User: The target is a Fusarium formyl transferase C-terminal domain-containing protein, possibly just one domain: MLIQGLRDGVYVPPRQNAGWRAEELSDEQLVHAPKVTKADGRIKWTQWTGDDIVRRVRVLGSVWTHAVNKKGDKKRLIFQDVETISSKDIGNHGAKVRVLEDTGVVLETPIWDQGDGSCAIRALDGSVIRVKKIKEEGKSQRDAIVGLRGYIADD

The starting minibinder is: SDEFDLEEFEKVLKELLKLIKEKASEPVRKIFRDIAKYAGDDDIKVLARRIINLNDLNFSGKITKKEFIRFIENILKAQGEDEILKEFKDFLNN

Predicted complex (target, then binder):
């Protein structure tokens, strides 16, 4: 089994992506490999491209963000089933979602209802991701547009 | 409409960056530094495009004055930089 790490760009996953080739690692190296933490999956809206986000989903299983509802409550939203799509495939019905960076800053990130329960989101570099499912911490998984509805910013 | 053309937005953004560099706290400077990371020689144009990408709801490739002010408000108020926000709004209204 094994860890196969491809490294590119600015982001470099912890050396051990948990599963790196066991045959190439000593027991001592395995004991000391850096842990993958929840923080590794937190979306950095001011730094990550769409490809960065999708790669993290492939490695970690999901990515997440805090979002802020109209009452000001901070909730953790877990994004599942994420892929890049062409910007030509973005739906027509757009809105902005209040996401919270770890600095305490609220960003109002553009999203689009894709008409099939999924949601498109534009990343920093203009590339587009499609999110199919979202799980709010403490709740059941839902279609992404449903899961984001309570966090849409007012006009 | 209230949309900046791209050239106007670049000029406005340069002025904002001067204020941030001179007066803002490190958390605010870091946010703009992160957005501008790896921009190279075309830093203002890349930064402008990235800020537009973070805000452009209607696929215009542009940002409105209202959208940009709201973007800046969310950043500056979270970090207690109300005075910089006031200075920048005064600049925009002149």
């Amino acid at each position: 089994m094994l860890i196969q790490g491809l490294r590119d760009g600015v982001y470099v996953p912890p050396r051990q992506n948990a599963g790196w080739r066991a045959e190439e690692l000593s027991d001592e190296q395995l004991v000391h490999a850096p842990k993958v933490t929840k923080a590794d999956g937190r979306i950095k809206w001011t730094q990550w491209t769409g490809d960065d986000i999708v790669r993290r989903v492939r490695v970690l299983g999901s990515v997440w963000t805090h979002a802020v509802n109209k009452k000001g409550d901070k909730k953790r939203l877990i994004f599942q089933d994420v892929e890049t799509i062409s910007s030509k495939d973005i739906g027509n019905h757009g809105a902005k979602v209040r996401v919270l960076e770890d600095t305490g800053v609220v960003l109002e990130t553009p999203i689009w209802d894709q008409g099939d329960g999924s949601c498109a989101i534009r990343a920093l570099d203009g590339s587009v991701i499609r999110v199919k499912k979202i799980k709010e911490e403490g709740k059941s998984q839902r279609d992404a547009i449903v899961g984001l509805r309570g966090y849409i910013a007012d006009d | 409409s209230d949309e900046f053309d791209l050239e106007e937005f670049e000029k406005v953004l340069k002025e904002l960056l001067k204020l941030i560099k001179e007066k803002a706290s490190e958390p605010v400077r870091k946010i703009f530094r992160d957005i501008a990371k790896y921009a190279g020689d075309d830093d203002i144009k890349v930064l402008a495009r990235r800020i537009i990408n973070l805000n452009d709801l209607n696929f215009s490739g542009k940002i409105t004055k209202k959208e940009f002010i709201r973007f800046i408000e969310n950043i500056l108020k979270a970090q207690g930089e109300d005075e910089i926000l006031k200075e920048f709004k005064d600049f925009l209204n002149n």

Where do they meet?

Advisor: Three binder helices and a loop cover target strands and nearby loops. The target offers nonpolar patches at Val105, Pro110, Trp112 and Leu124, and charges at Lys96, Glu108 and Arg122. All structures and outcomes here are computed, not measured.

User: What does the first trial, Asp56Glu with Leu57Val, do to the binder?

Advisor: In its loop, Asp56 forms a salt bridge with target Arg122, while Leu57 lies against target Gly94, Ala95, Lys96 and Pro110 and hydrogen-bonds through its backbone to Trp112. The pair is predicted to be helpful and becomes the reference, the design that trials build on. Glu56 keeps the bridge and adds a backbone hydrogen bond to Arg122, while Val57 loses Ala95 and Trp112. The longer acid may fit better, but neither replacement is isolated.

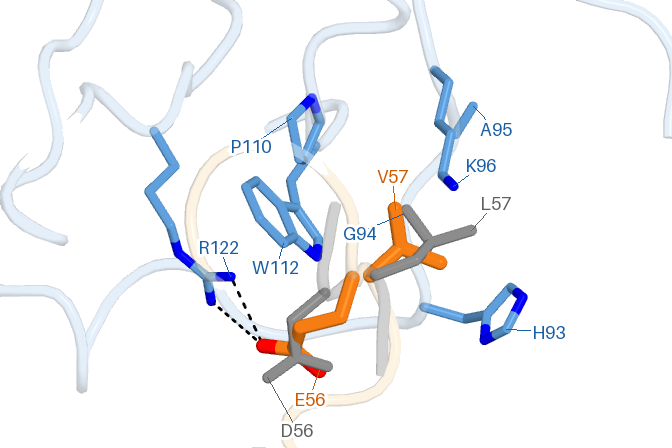
Asp56Glu and Leu57Val near target Lys96, Pro110 and Arg122, with old side chains gray, new ones orange and target residues blue. Throughout, dashed lines are the polar contacts of just the one model drawn; the discussion ignores those that don't recur across predictions.

User: And Lys30Arg with Leu54Tyr?

Advisor: Lys30 in helix 2 grazes target Gln47, and Leu54 in helix 3 rests on target Leu124. This variant is inferior by the score. Arg30 has no lasting contact; Tyr54 keeps Leu124 and hydrogen-bonds to the backbone of target Trp45 and Thr46. Binder Glu67 loses its salt bridge to target Lys96, among other losses, so the ring may shift the binder.

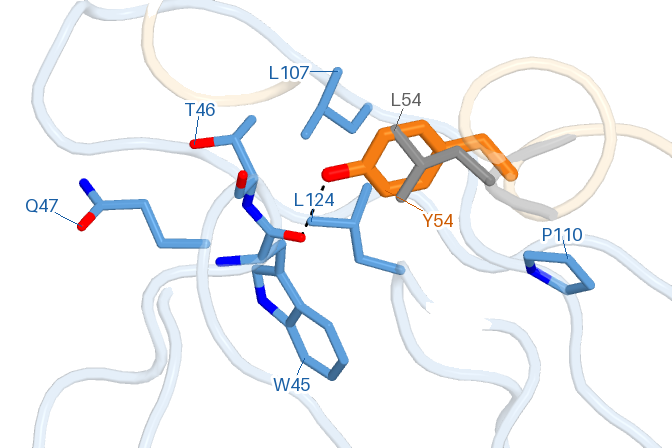
Leu54Tyr near target Trp45, Thr46 and Leu124.

User: What about Ile52Val, Leu54Ile, Arg70Ser and Asn74Gln?

Advisor: Ile52 brushes target Arg122, and Leu54 meets Leu124. In helix 4, Arg70 pairs with target Glu108 and bonds to the Asp154 backbone, while Asn74 skims the target strand around Val106. The set scores as inferior to the reference. Ile54 retains Leu124 and Gln74 meets Val106, but Val52 has no stable contact and Ser70 hardly reaches Glu108. Losing that salt bridge is a plausible cause.

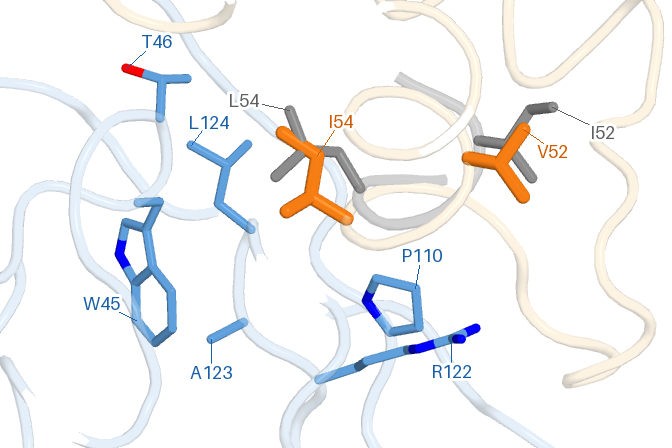
Leu54Ile and Ile52Val near target Arg122 and Leu124.

User: How do Arg70Asn and Gln79Thr fare?

Advisor: Arg70 holds target Glu108, and Gln79, also in helix 4, bonds to the backbone of target Thr103. The pair is predicted to be very harmful. No reliable binding arrangement emerges, so new contacts are unknown, but both shorter side chains may fall short of their partners.

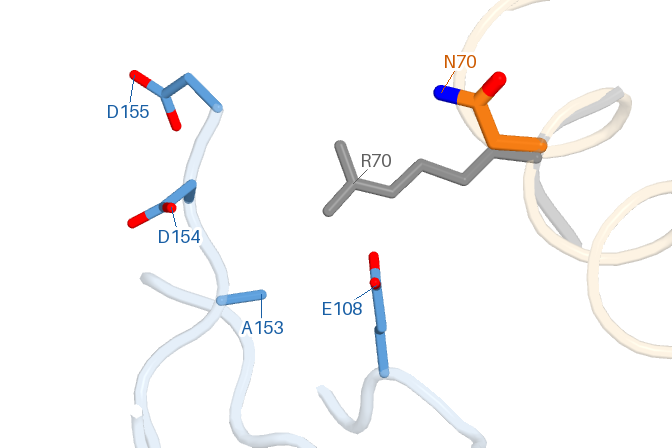
Arg70Asn, overlaid on the reference pose, near target Glu108 and Asp154.

User: Glu56Lys with Glu67Lys?

Advisor: These acids pair with target Arg122 and Lys96, respectively. Reversing their charges is predicted to destabilize the complex greatly. The binder's placement becomes uncertain, probably because attraction turns into repulsion.

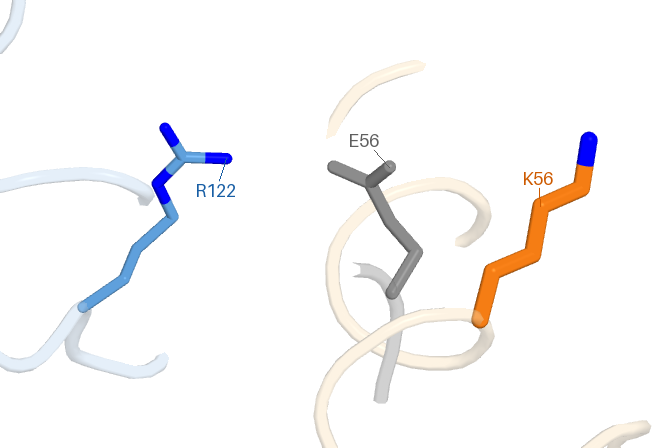
Glu56Lys beside target Arg122.

User: What happens with Leu54Phe and Glu56Arg?

Advisor: Leu54 covers target Leu124, and Glu56 bridges to target Arg122. By the score, the result is far inferior, with no dependable pose. Arginine facing arginine could repel, and the ring could crowd its neighbors.

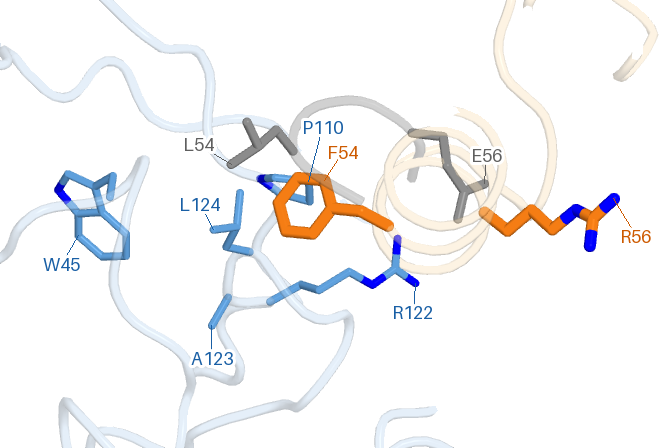
Leu54Phe and Glu56Arg, overlaid on the reference pose, near target Arg122 and Leu124.

User: And Val57Leu, Asn74Lys, Ala78Lys and Gln79Arg?

Advisor: Val57 touches target Gly94, Lys96 and Pro110. Asn74 grazes target Val105, Ala78 sits against it, and Gln79 bonds to target Thr103. The prediction is strongly harmful, leaving contacts unresolved. The starting design accommodates Leu57, so suspicion falls more on the long, positive side chains around nonpolar Val105.

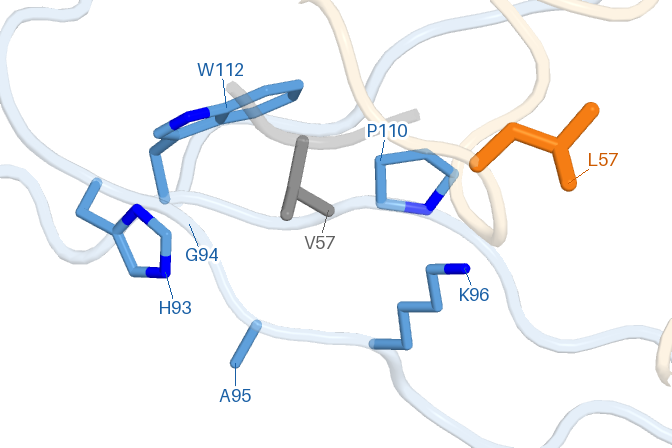
Val57Leu, overlaid on the reference pose, near target Gly94, Lys96 and Pro110.

User: What of Ile31Thr, Ile35Lys, Asn58Gln and Phe71Trp?

Advisor: Ile31 lightly touches target Thr103 and Val105, Ile35 meets target Thr46, and Phe71 meets target Leu107; Asn58 has no regular partner. Severe destabilization is predicted, and the binder cannot be placed reliably. Polar side chains in helix 2 or the larger ring may disturb nonpolar packing.

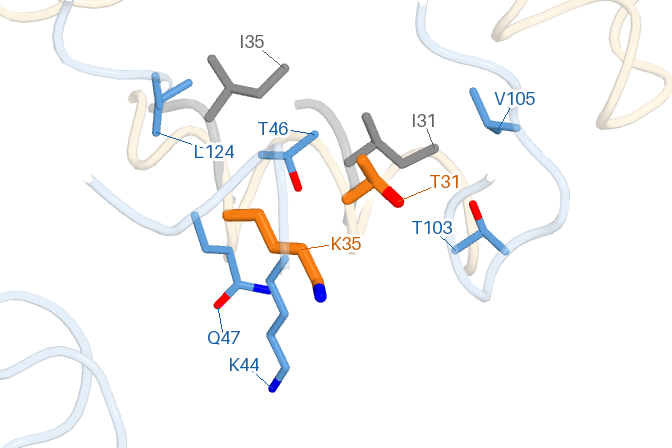
Ile35Lys and Ile31Thr, overlaid on the reference pose, near target Thr46 and Val105.

User: Arg50Ile, Asn53Thr, Val57Ile and Asn58Asp?

Advisor: In helix 3, Arg50 leans on target Leu124 and Asn53 bonds to that residue's backbone. Val57 sits by target Pro110, and Asn58 lacks a steady contact. This trial is far inferior by the score and yields no trustworthy pose. Losing the Asn53 hydrogen bond might matter, but the four effects cannot be separated.

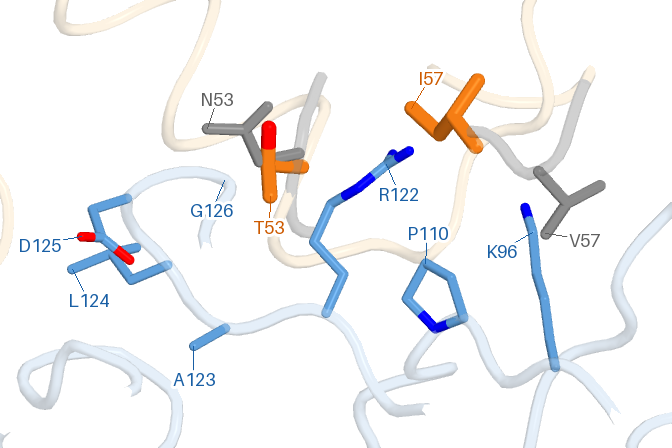
Asn53Thr and Val57Ile, overlaid on the reference pose, near target Pro110 and Leu124.

User: How about Glu56Leu and Phe71Ile?

Advisor: Glu56 pairs with target Arg122, and Phe71 rests against target Leu107. Together the replacements are predicted to be very harmful. The docking is uncertain, but leucine cannot form a salt bridge, and isoleucine may leave a gap where the ring sits.

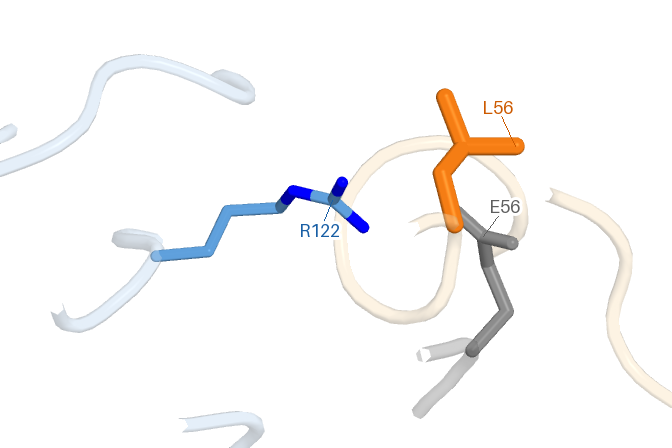
Glu56Leu, overlaid on the reference pose, beside target Arg122.

User: And Ile35Glu, Ile52Leu, Leu54Tyr and Glu67Asp?

Advisor: In order, the old residues touch target Thr46, Arg122 (faintly), Leu124 and Lys96. The score marks the variant as far inferior, without a convincing pose. Tyr54 again accompanies a loss, though a charge at 35 or a shorter acid at 67 could also contribute.

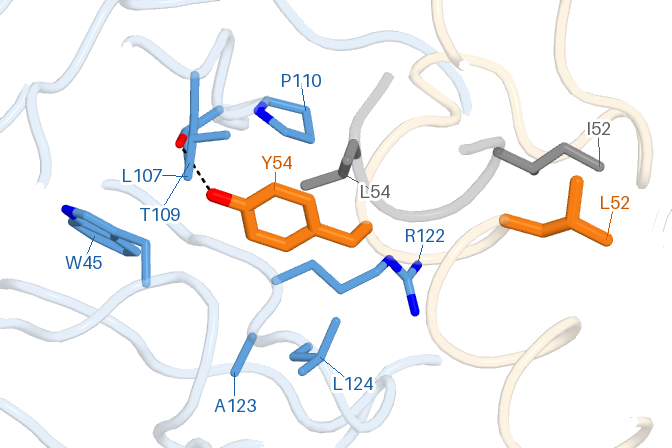
Leu54Tyr and Ile52Leu near target Trp45, Arg122 and Leu124.

User: What about Ile31Tyr, Leu47Ala, Phe59Gln and Gln79Phe?

Advisor: Ile31 skims target Thr103 and Val105, and Leu47 in helix 3 has no steady target contact. Phe59 in the loop lies on target Ile90 and Trp112, and Gln79 bonds to Thr103. The set is predicted to stabilize the complex and becomes the reference.

Tyr31 hydrogen-bonds to target Glu101 and joins Phe79 against Val105. Gln59 keeps the old packing and adds a bond to the backbone of target Gly91, while Ala47 stays out of contact. Elsewhere, binder Val57 regains target Ala95, and binder Asp34 loses its bond to target Gln47. Better coverage of Val105 and the new hydrogen bonds may explain the gain, though no single replacement can take the credit.

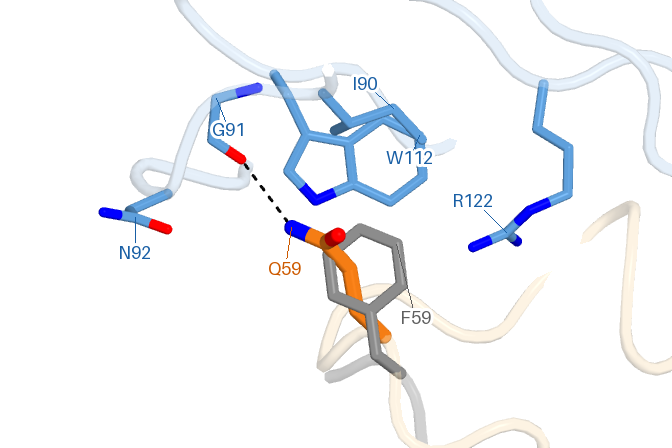
Phe59Gln near target Ile90, Gly91 and Trp112.

User: From there, Val57Leu, Gln59Glu, Ala78Thr and Phe79Asp?

Advisor: Val57 fits among target residues including Pro110 and Trp112, Gln59 bonds to target Gly91, and Ala78 and Phe79 cover target Val105. A strongly harmful effect is predicted, with no clear placement. Aspartate probably suits that nonpolar patch poorly, and glutamate lacks glutamine's hydrogen-bond donor.

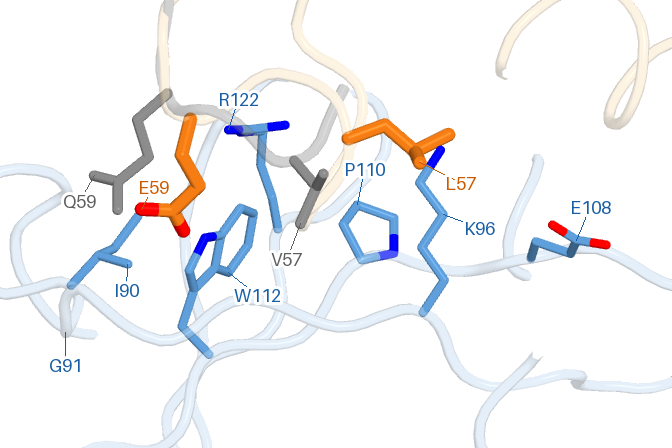
Val57Leu and Gln59Glu, overlaid on the reference pose, near target Gly91, Pro110 and Trp112.

User: Tyr31Phe, Asp34Glu, Glu56Met and Ile75Glu?

Advisor: Tyr31 bonds to target Glu101, Asp34 grazes target Thr46 and Gln47, Glu56 pairs with target Arg122, and Ile75 touches target Val105. This is far inferior by the score. The contacts cannot be read, but removing the hydroxyl, removing the salt bridge or putting charge against Val105 could each hurt.

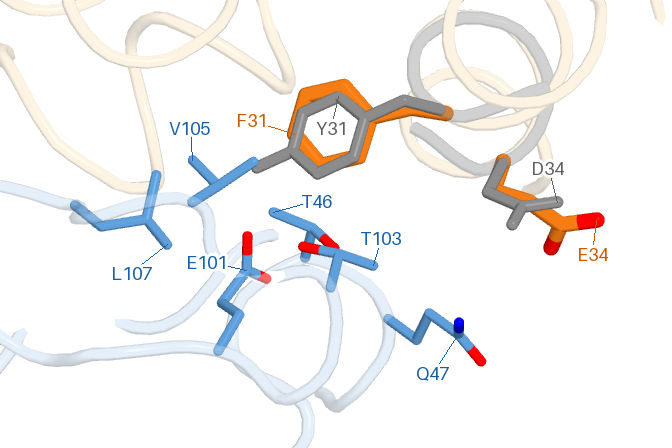
Tyr31Phe and Asp34Glu, overlaid on the reference pose, near target Gln47, Glu101 and Val105.

User: And Tyr31Arg with Asn55His?

Advisor: Tyr31 contacts target Glu101 and Val105, and the backbone of Asn55 bonds to target Lys96. The pair is predicted to destabilize the complex sharply, leaving no reliable pose. Arginine could in principle pair with Glu101, but it may miss the ring's packing, or histidine may distort the end of helix 3.

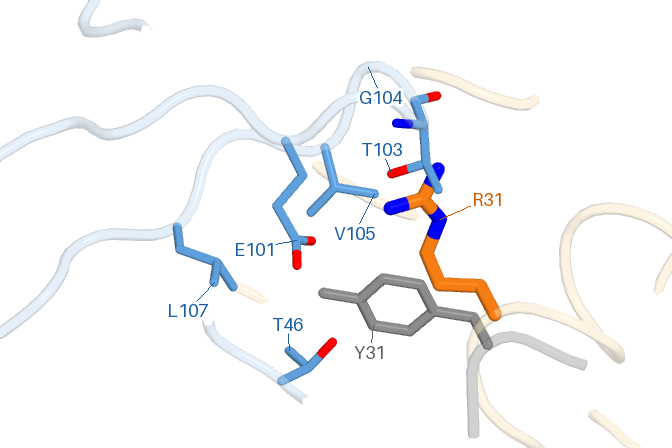
Tyr31Arg, overlaid on the reference pose, near target Glu101 and Val105.

User: Which design is best overall, and what does this target want?

Advisor: The best predicted design carries Ile31Tyr, Leu47Ala, Asp56Glu, Leu57Val, Phe59Gln and Gln79Phe: SDEFDLEEFEKVLKELLKLIKEKASEPVRKYFRDIAKYAGDDDIKVAARRIINLNEVNQSGKITKKEFIRFIENILKAFGEDEILKEFKDFLNN

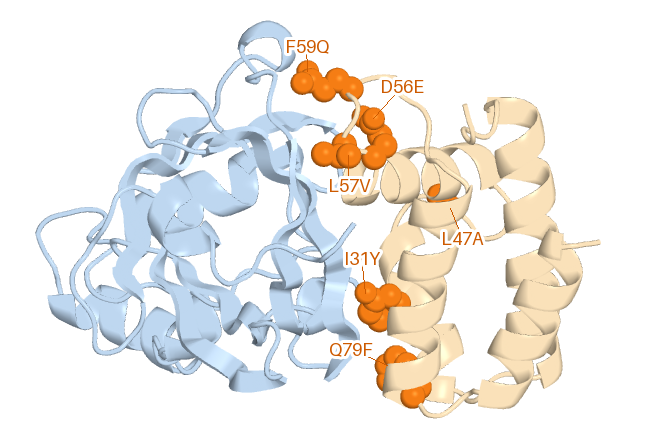
The final complex, with the target pale blue, the binder pale orange and replaced side chains as orange spheres.

The predictions favor complementary charges: binder Glu56 facing target Arg122, Glu67 facing target Lys96, and Arg70 facing target Glu108. They favor nonpolar cover for target Val105 from binder Ile75, Ala78, Phe79 and the ring of Tyr31, whose hydroxyl reaches target Glu101. Binder Asn53 and Leu54 suit target Leu124, while compact Val57 and hydrogen-bonding Gln59 suit the surface around target Trp112.

They disfavor variants that lose the acid at binder position 56, shorten Arg70, put a ring at 54, or bring charges against target Val105. Because every trial combines replacements, these preferences for individual positions remain inferences.